Sequence changes in a nanobody modelled against Grifin

The target was Grifin, with the sequence: MALQFEAFCAGGLAPGWSLTVQGHADAGEDKFEINFLTDAGDIAFHVKPRFSSATVVGNAFQGGRWGQEEVSSVFPLTLGEPFEVEVSADTEHFHIYAQEQKVLQFPHRHRPLATITRVRVLSDHQLAQVELAKRGLSWGDGGY

The starting nanobody, numbered sequentially along its chain, was: EVQLVESGGGLVQAGGSLRLSCVASGITVDRKILAWYRQPPGNERDWVATIFRGNTLYADSVKGRFTVSRDNAKNTLYLQMNSLEPEDTATYYCWDARNRIWGQGTLVTVSS

A model of the two together, with the target as the first chain:
């Protein structure tokens, strides 16, 4: 899979950050994932839609190993169709929406959130946009 | 009930231009993920273009020739087709990602 987007979370991740990915599912199955990373290279949150099993998987990689998968069978994605995936963070969970439908809620396994400093989107699917946004501090009246 | 109605198809000579319209009811087109697909005679539906909130994406075969846009006041999605080729001959369908609803289609025939 190709690295299509990488960004730093200035000051580290905090509640109110969100990532929006827009694309067209024009590659093969299981050719898309999102990783939130620490400076040490641990994956604080891994998100993978699996077209092969029609599931969305969340996990974390730390201490040289994967944790327990969180698996959702809410899978509104279809090969050959446009998609929008949103990942947001609050104080307790990451929240994943696909096609504006709630898919997965993932309790934070890596704290403090400020140690999560990087986001990567890997995709063989064509992407129209990847946007990482921080609510509240950089927005005026139209923000949080 | 969500409905999408395509119009603007017809016969056009190669190199010509045509604008298709897709009028929506039951949803607003504003900020929605909407797409154009086409079905050539005897073939499967192929993706043409998608409009997202603030962004667009095109199939390679139409890049630089086709433009998707929306008019929120008329609740309408457009496909502007320029430099048409005989291979663009197809029935064109509008599609709504949230409801997974197709329109009835509008036929475009490109003659050499």
């Amino acid at each position: 899979m190709a690295l299509q987007f990488e960004a730093f979370c200035a000051g580290g991740l905090a509640p109110g950050w969100s990532l929006t990915v827009q694309g067209h599912a024009d590659a093969g199955e299981d050719k898309f994932e999102i990783n939130f990373l620490t400076d040490a290279g641990d994956i604080a949150f891994h998100v993978k839609p699996r077209f092969s099993s029609a599931t969305v998987v969340g996990n974390a990689f730390q201490g040289g190993r994967w944790g327990q998968e969180e698996v959702s069978s809410v899978f509104p994605l279809t090969l050959g169709e446009p998609f929008e995936v949103e990942v947001s963070a609050d104080t307790e969970h990451f929240h994943i929406y696909a096609q504006e439908q709630k898919v997965l809620q993932f309790p934070h396994r890596h704290r403090p959130l400020a140690t999560i400093t990087r986001v990567r989107v890997l995709s063989d699917h064509q992407l129209a946009q990847v946007e990482l946004a921080k609510r509240g501090l950089s927005w005026g009246d139209g923000g949080y | 009930e969500v409905q999408l109605v395509e119009s603007g198809g017809g016969l056009v000579q190669a190199g010509g231009s045509l604008r298709l319209s897709c009028v929506a009811s039951g949803i607003t087109v504003d900020r929605k993920i909407l797409a154009w697909y086409r079905q050539p005679p005897g073939n499967e539906r192929d993706w043409v273009a998608t409009i997202f909130r603030g962004n667009t994406l095109y199939a390679d075969s139409v890049k630089g020739r086709f433009t998707v846009s929306r008019d929120n006041a008329k609740n309408t999605l457009y496909l502007q087709m320029n430099s048409l080729e005989p291979e663009d001959t197809a029935t064109y369908y509008c599609w709504d990602a949230r409801n997974r609803i197709w329109g009835q289609g509008t036929l475009v025939t490109v003659s050499s």

All structures, and the effect of each change, were inferred from computed models of the interface rather than measured.

The first trial combined N55Y and L57F in the binder's CDR2. N55 had hydrogen-bonded to target Q22 and Q129, while L57 lay against target G23, H24, Q126, L127 and A128. Predicted affinity was far lower than for the starting design, which remained the baseline. No reliable binding arrangement emerged, perhaps because aromatic rings were too bulky for this closely fitted surface.

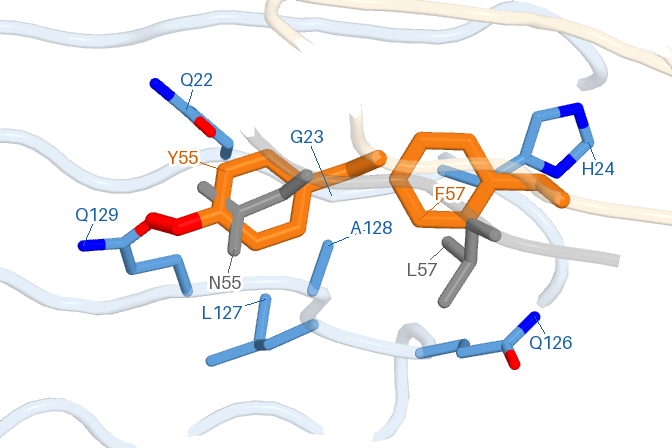
L57F and N55Y beside target Q22, H24, A128 and Q129, with old side chains in gray, new ones in orange and target residues in blue. Throughout, dashed lines are the polar contacts of just the one model drawn; some don't hold up in repeat predictions, and the text doesn't count them.

Trial 2 paired L57D with R100G, replacing the same leucine and a CDR3 arginine that formed a salt bridge with target E81. The variant underperformed the baseline by a wide margin in silico and had no dependable pose. Either a charge in place of the leucine or the loss of the salt bridge could have been responsible.

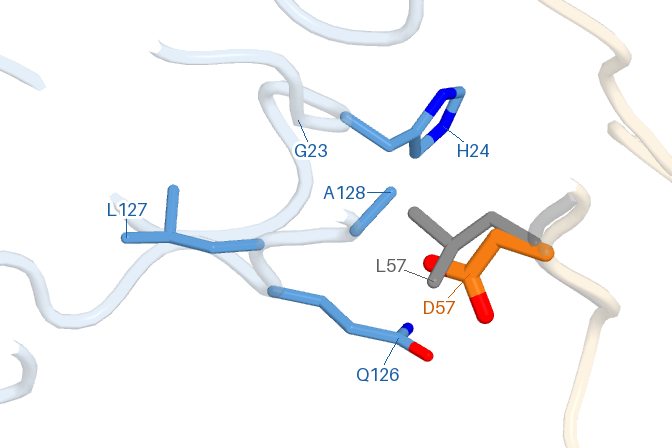
L57D near target G23, H24 and Q126 to A128, with the variant laid onto the earlier design's pose.

In trial 3, L57H was accompanied by F52T. The phenylalanine, also in CDR2, had rested on target Q22, G23, P82 and A128, adjoining the leucine's patch. Predicted affinity fell steeply, and the binder could not be placed with confidence. Both new side chains were more polar, which may have weakened the packing across this region.

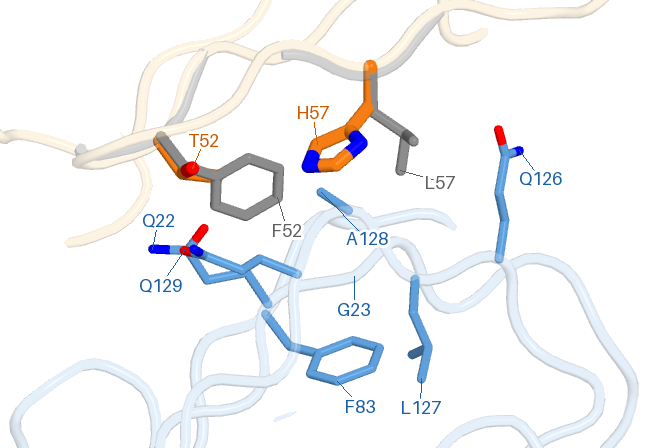
L57H and F52T near target Q22, G23 and Q126 to Q129, with the variant laid onto the earlier design's pose.

Trial 4 made the single change R100Y, at the arginine paired with target E81. It greatly underperformed in silico, leaving the docking uncertain. Tyrosine can form hydrogen bonds but carries no positive charge, so the result suggested that the pairing with the glutamate mattered.

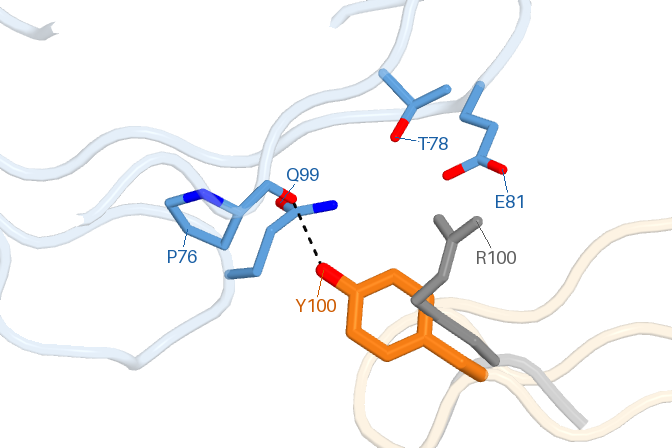
R100Y with target P76, T78, E81 and Q99.

Trial 5 changed that arginine by R100F and added A97L, at a CDR3 alanine that only grazed target Q99. Predicted affinity was much lower, with no trustworthy pose. The missing charge offered a sufficient explanation, so little could be learned about the leucine.

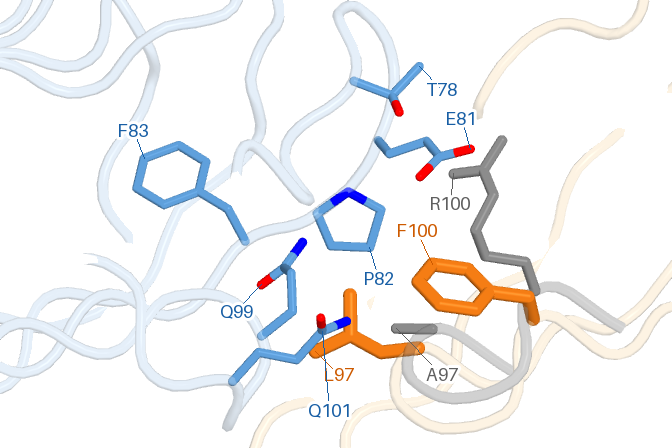
A97L and R100F near target T78, E81, P82 and Q99.

Trial 6 introduced N55S alone, shortening the side chain that had hydrogen-bonded to target Q22 and Q129. This variant outperformed the starting design in silico and became the baseline. Serine kept the bond to Q22 and still lay against Q129, though without bonding to it. A smaller polar group may have fitted more comfortably here, but the contacts alone did not explain the gain.

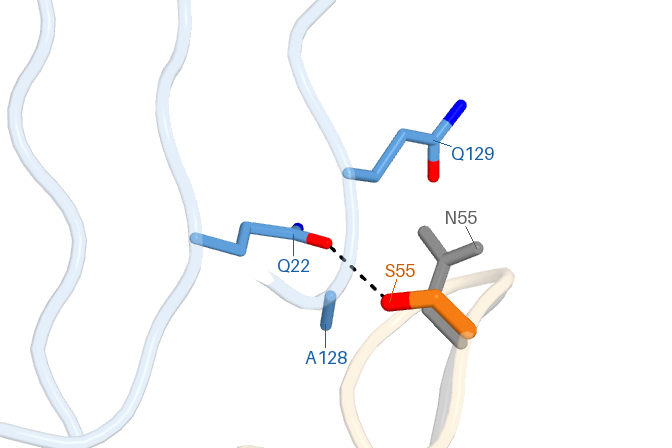
N55S with target Q22, A128 and Q129.

Trial 7 applied F52M to the new baseline, replacing the ring that covered target Q22, G23, P82 and A128. Predicted affinity dropped sharply, and no well-defined complex resulted. Methionine is also hydrophobic, which suggested that the site needed the flat, rigid shape of phenylalanine as well.

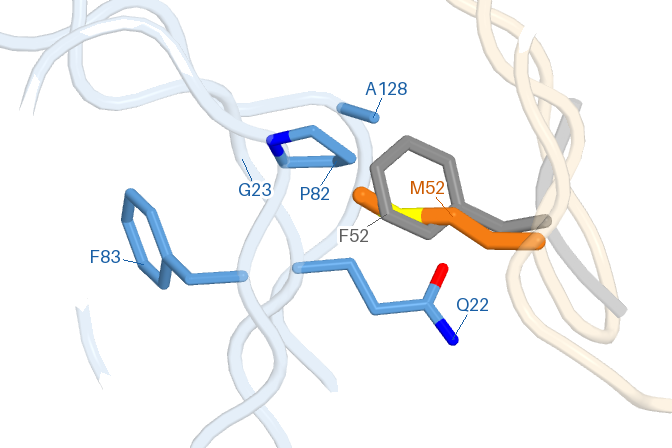
F52M with target Q22, G23, P82, F83 and A128.

In trial 8, F52D put a short acidic side chain in place of the same ring. The design underperformed severely in silico, and its position on the target was unresolved. Aspartate probably covered too little of the surface and would have been costly to bury against proline and alanine.

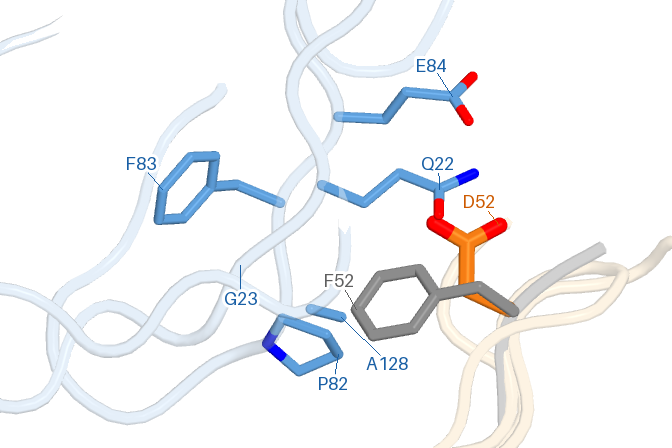
F52D near target Q22, G23, P82, E84 and A128, with the variant laid onto the earlier design's pose.

Trial 9 combined I33Y in CDR1 with S55N, a return to the original asparagine. I33 had touched target P82, while S55 bonded to target Q22 and rested on Q129. Predicted affinity was lower than the baseline's. Y33 hydrogen-bonded to the target's Q99 and P82 backbone and reached E84 and E100, while N55 bonded to the backbone of target A128.

The whole binder also shifted. Its Y37 exchanged a bond to the target G80 backbone for one to E81, and its W47 met target P82, but F52 lost contact with target G23 and P82. The new contacts may not have compensated for unseating F52, although the reversal at position 55 could itself have accounted for the decline.

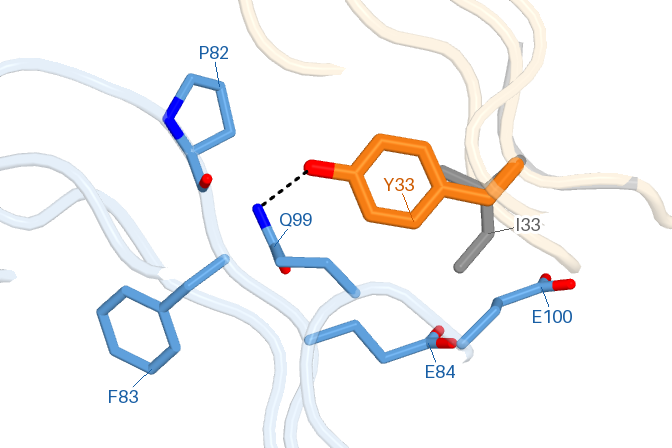
I33Y near target P82, E84, Q99 and E100, with the old binder laid onto the new pose.

Trial 10 replaced two arginines through R53L and R100G. In the baseline, R53 in CDR2 formed a salt bridge with target E84, and R100 with target E81. The pair underperformed heavily in silico. L53 bonded to target Q22 through its backbone, and G100 made no lasting contact. Given trial 4, the loss of R100 alone might have explained this.

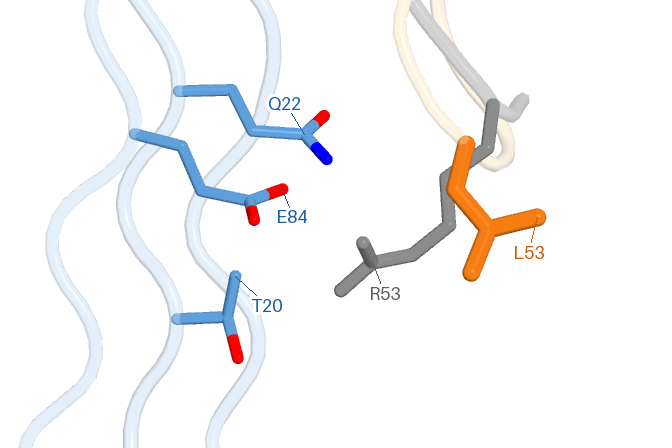
R53L with target T20, Q22 and E84.

Trial 11 joined F52M, at the ring over target Q22, G23, P82 and A128, to Y58F, at a CDR2 tyrosine that just brushed target Q126. Predicted affinity was far below the baseline's, and the pose was again unreliable. F52M had behaved similarly alone, so removing the tyrosine's hydroxyl offered no evident rescue.

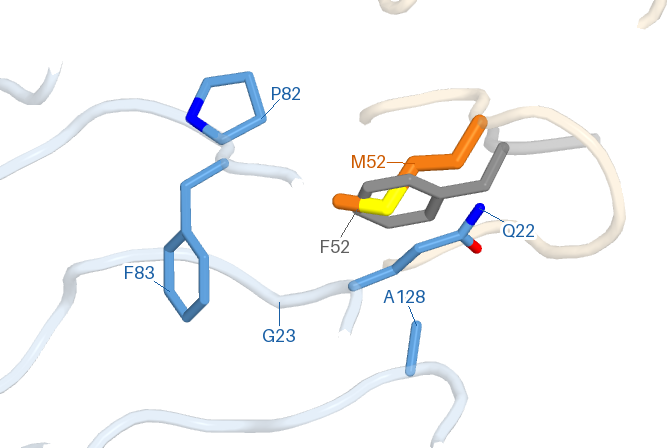
F52M beside target Q22, G23, P82, F83 and A128.

In trial 12, R53S and R100N put neutral polar residues in place of the arginines paired with target E84 and E81. The result was a large fall in predicted affinity. S53 hydrogen-bonded to target Q22, but N100 found no consistent partner. Asparagine was probably too short, besides being uncharged, to engage E81.

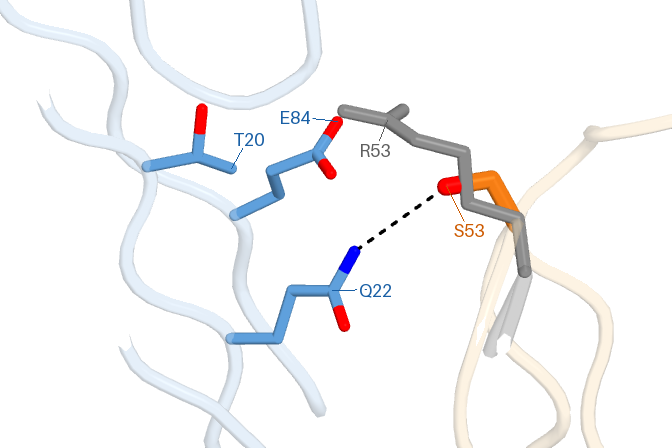
R53S with target T20, Q22 and E84.

Trial 13 brought together I33Y and L57F, enlarging the residue on target P82 and the one spanning target G23, H24 and Q126 to A128. It underperformed the baseline greatly in silico and yielded no credible docking. Crowding was a plausible cause, as in the earlier design containing L57F, though neither change was tested alone.

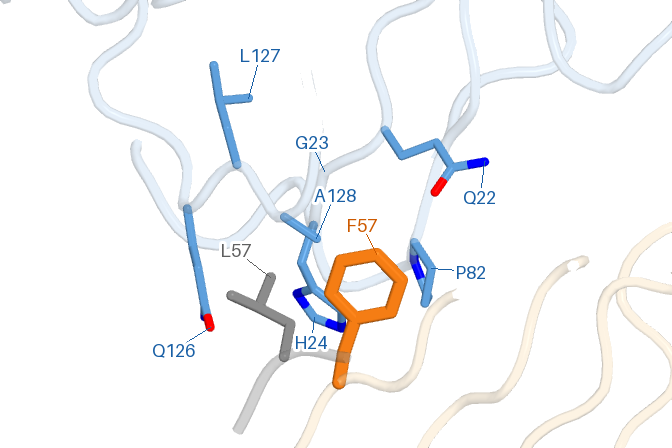
L57F near target G23, H24, P82 and Q126 to A128.

Trial 14 combined T50D and R53Y in CDR2. T50 had lain against target P82, and R53 had paired with target E84. Predicted affinity was higher, and both changes were carried into the baseline. D50 kept the P82 contact while also touching and hydrogen-bonding to target H24, and Y53 bonded through its backbone to target Q22.

A carboxylate is a good partner for a histidine ring, which may have contributed, but the gain could not be assigned to either change. The salt bridge to E84 was dispensable in this combination, pointing to R100 as the likelier cause of the losses in trials 10 and 12.

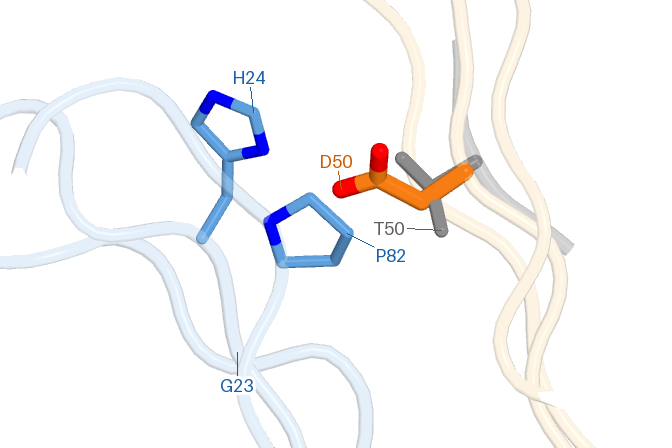
T50D with target G23, H24 and P82.

Trial 15 made F52M on this baseline, where the ring still covered target Q22, G23, P82 and A128. The variant underperformed by a large margin in silico. M52 retained only the Q22 contact, while binder I33 newly touched target Q99. The lost coverage supported the inference that methionine could not fill the ring's place.

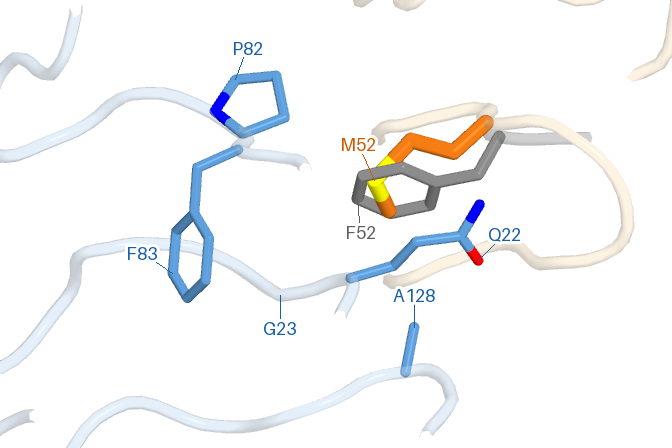
F52M among target Q22, G23, P82, F83 and A128.

The best design overall was that of trial 14, carrying T50D, R53Y and N55S. It far outperformed the starting nanobody in silico and had a confidently predicted interface.

Its sequence was: EVQLVESGGGLVQAGGSLRLSCVASGITVDRKILAWYRQPPGNERDWVADIFYGSTLYADSVKGRFTVSRDNAKNTLYLQMNSLEPEDTATYYCWDARNRIWGQGTLVTVSS

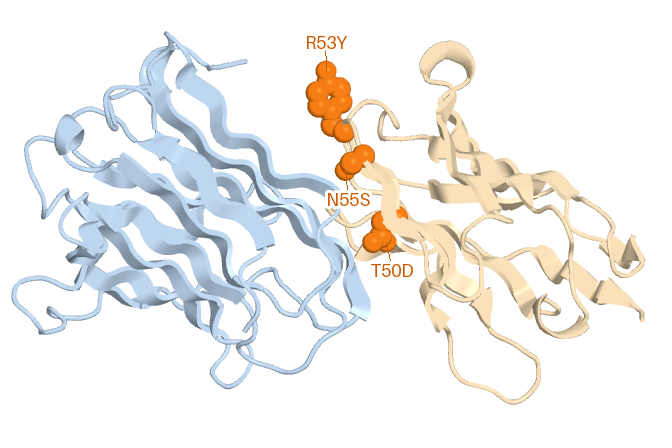
The final complex, with the target in pale blue, the binder in pale orange and side chains that differ from the start as orange spheres.

Against this largely β-stranded face of Grifin, the predictions most clearly favored phenylalanine at binder position 52, over target Q22, G23, P82 and A128, and arginine at 100, opposite target E81. They also favored a small polar serine at 55, bonded to target Q22. Leucine at 57 appeared to suit target H24 and its neighbors, although it was only ever replaced alongside another change. Aspartate at 50, facing target H24, and tyrosine at 53 were favored as a pair.

Binder I33 and W95 on target P82, together with framework Y37 at target G80 and W47 on target H24, completed the modelled interface, though their individual importance was not established. The predictions argued against flexible or small polar replacements for F52 and uncharged replacements for R100 and, less firmly, against bulkier or more polar residues at 57 and tyrosine at 33 or 55.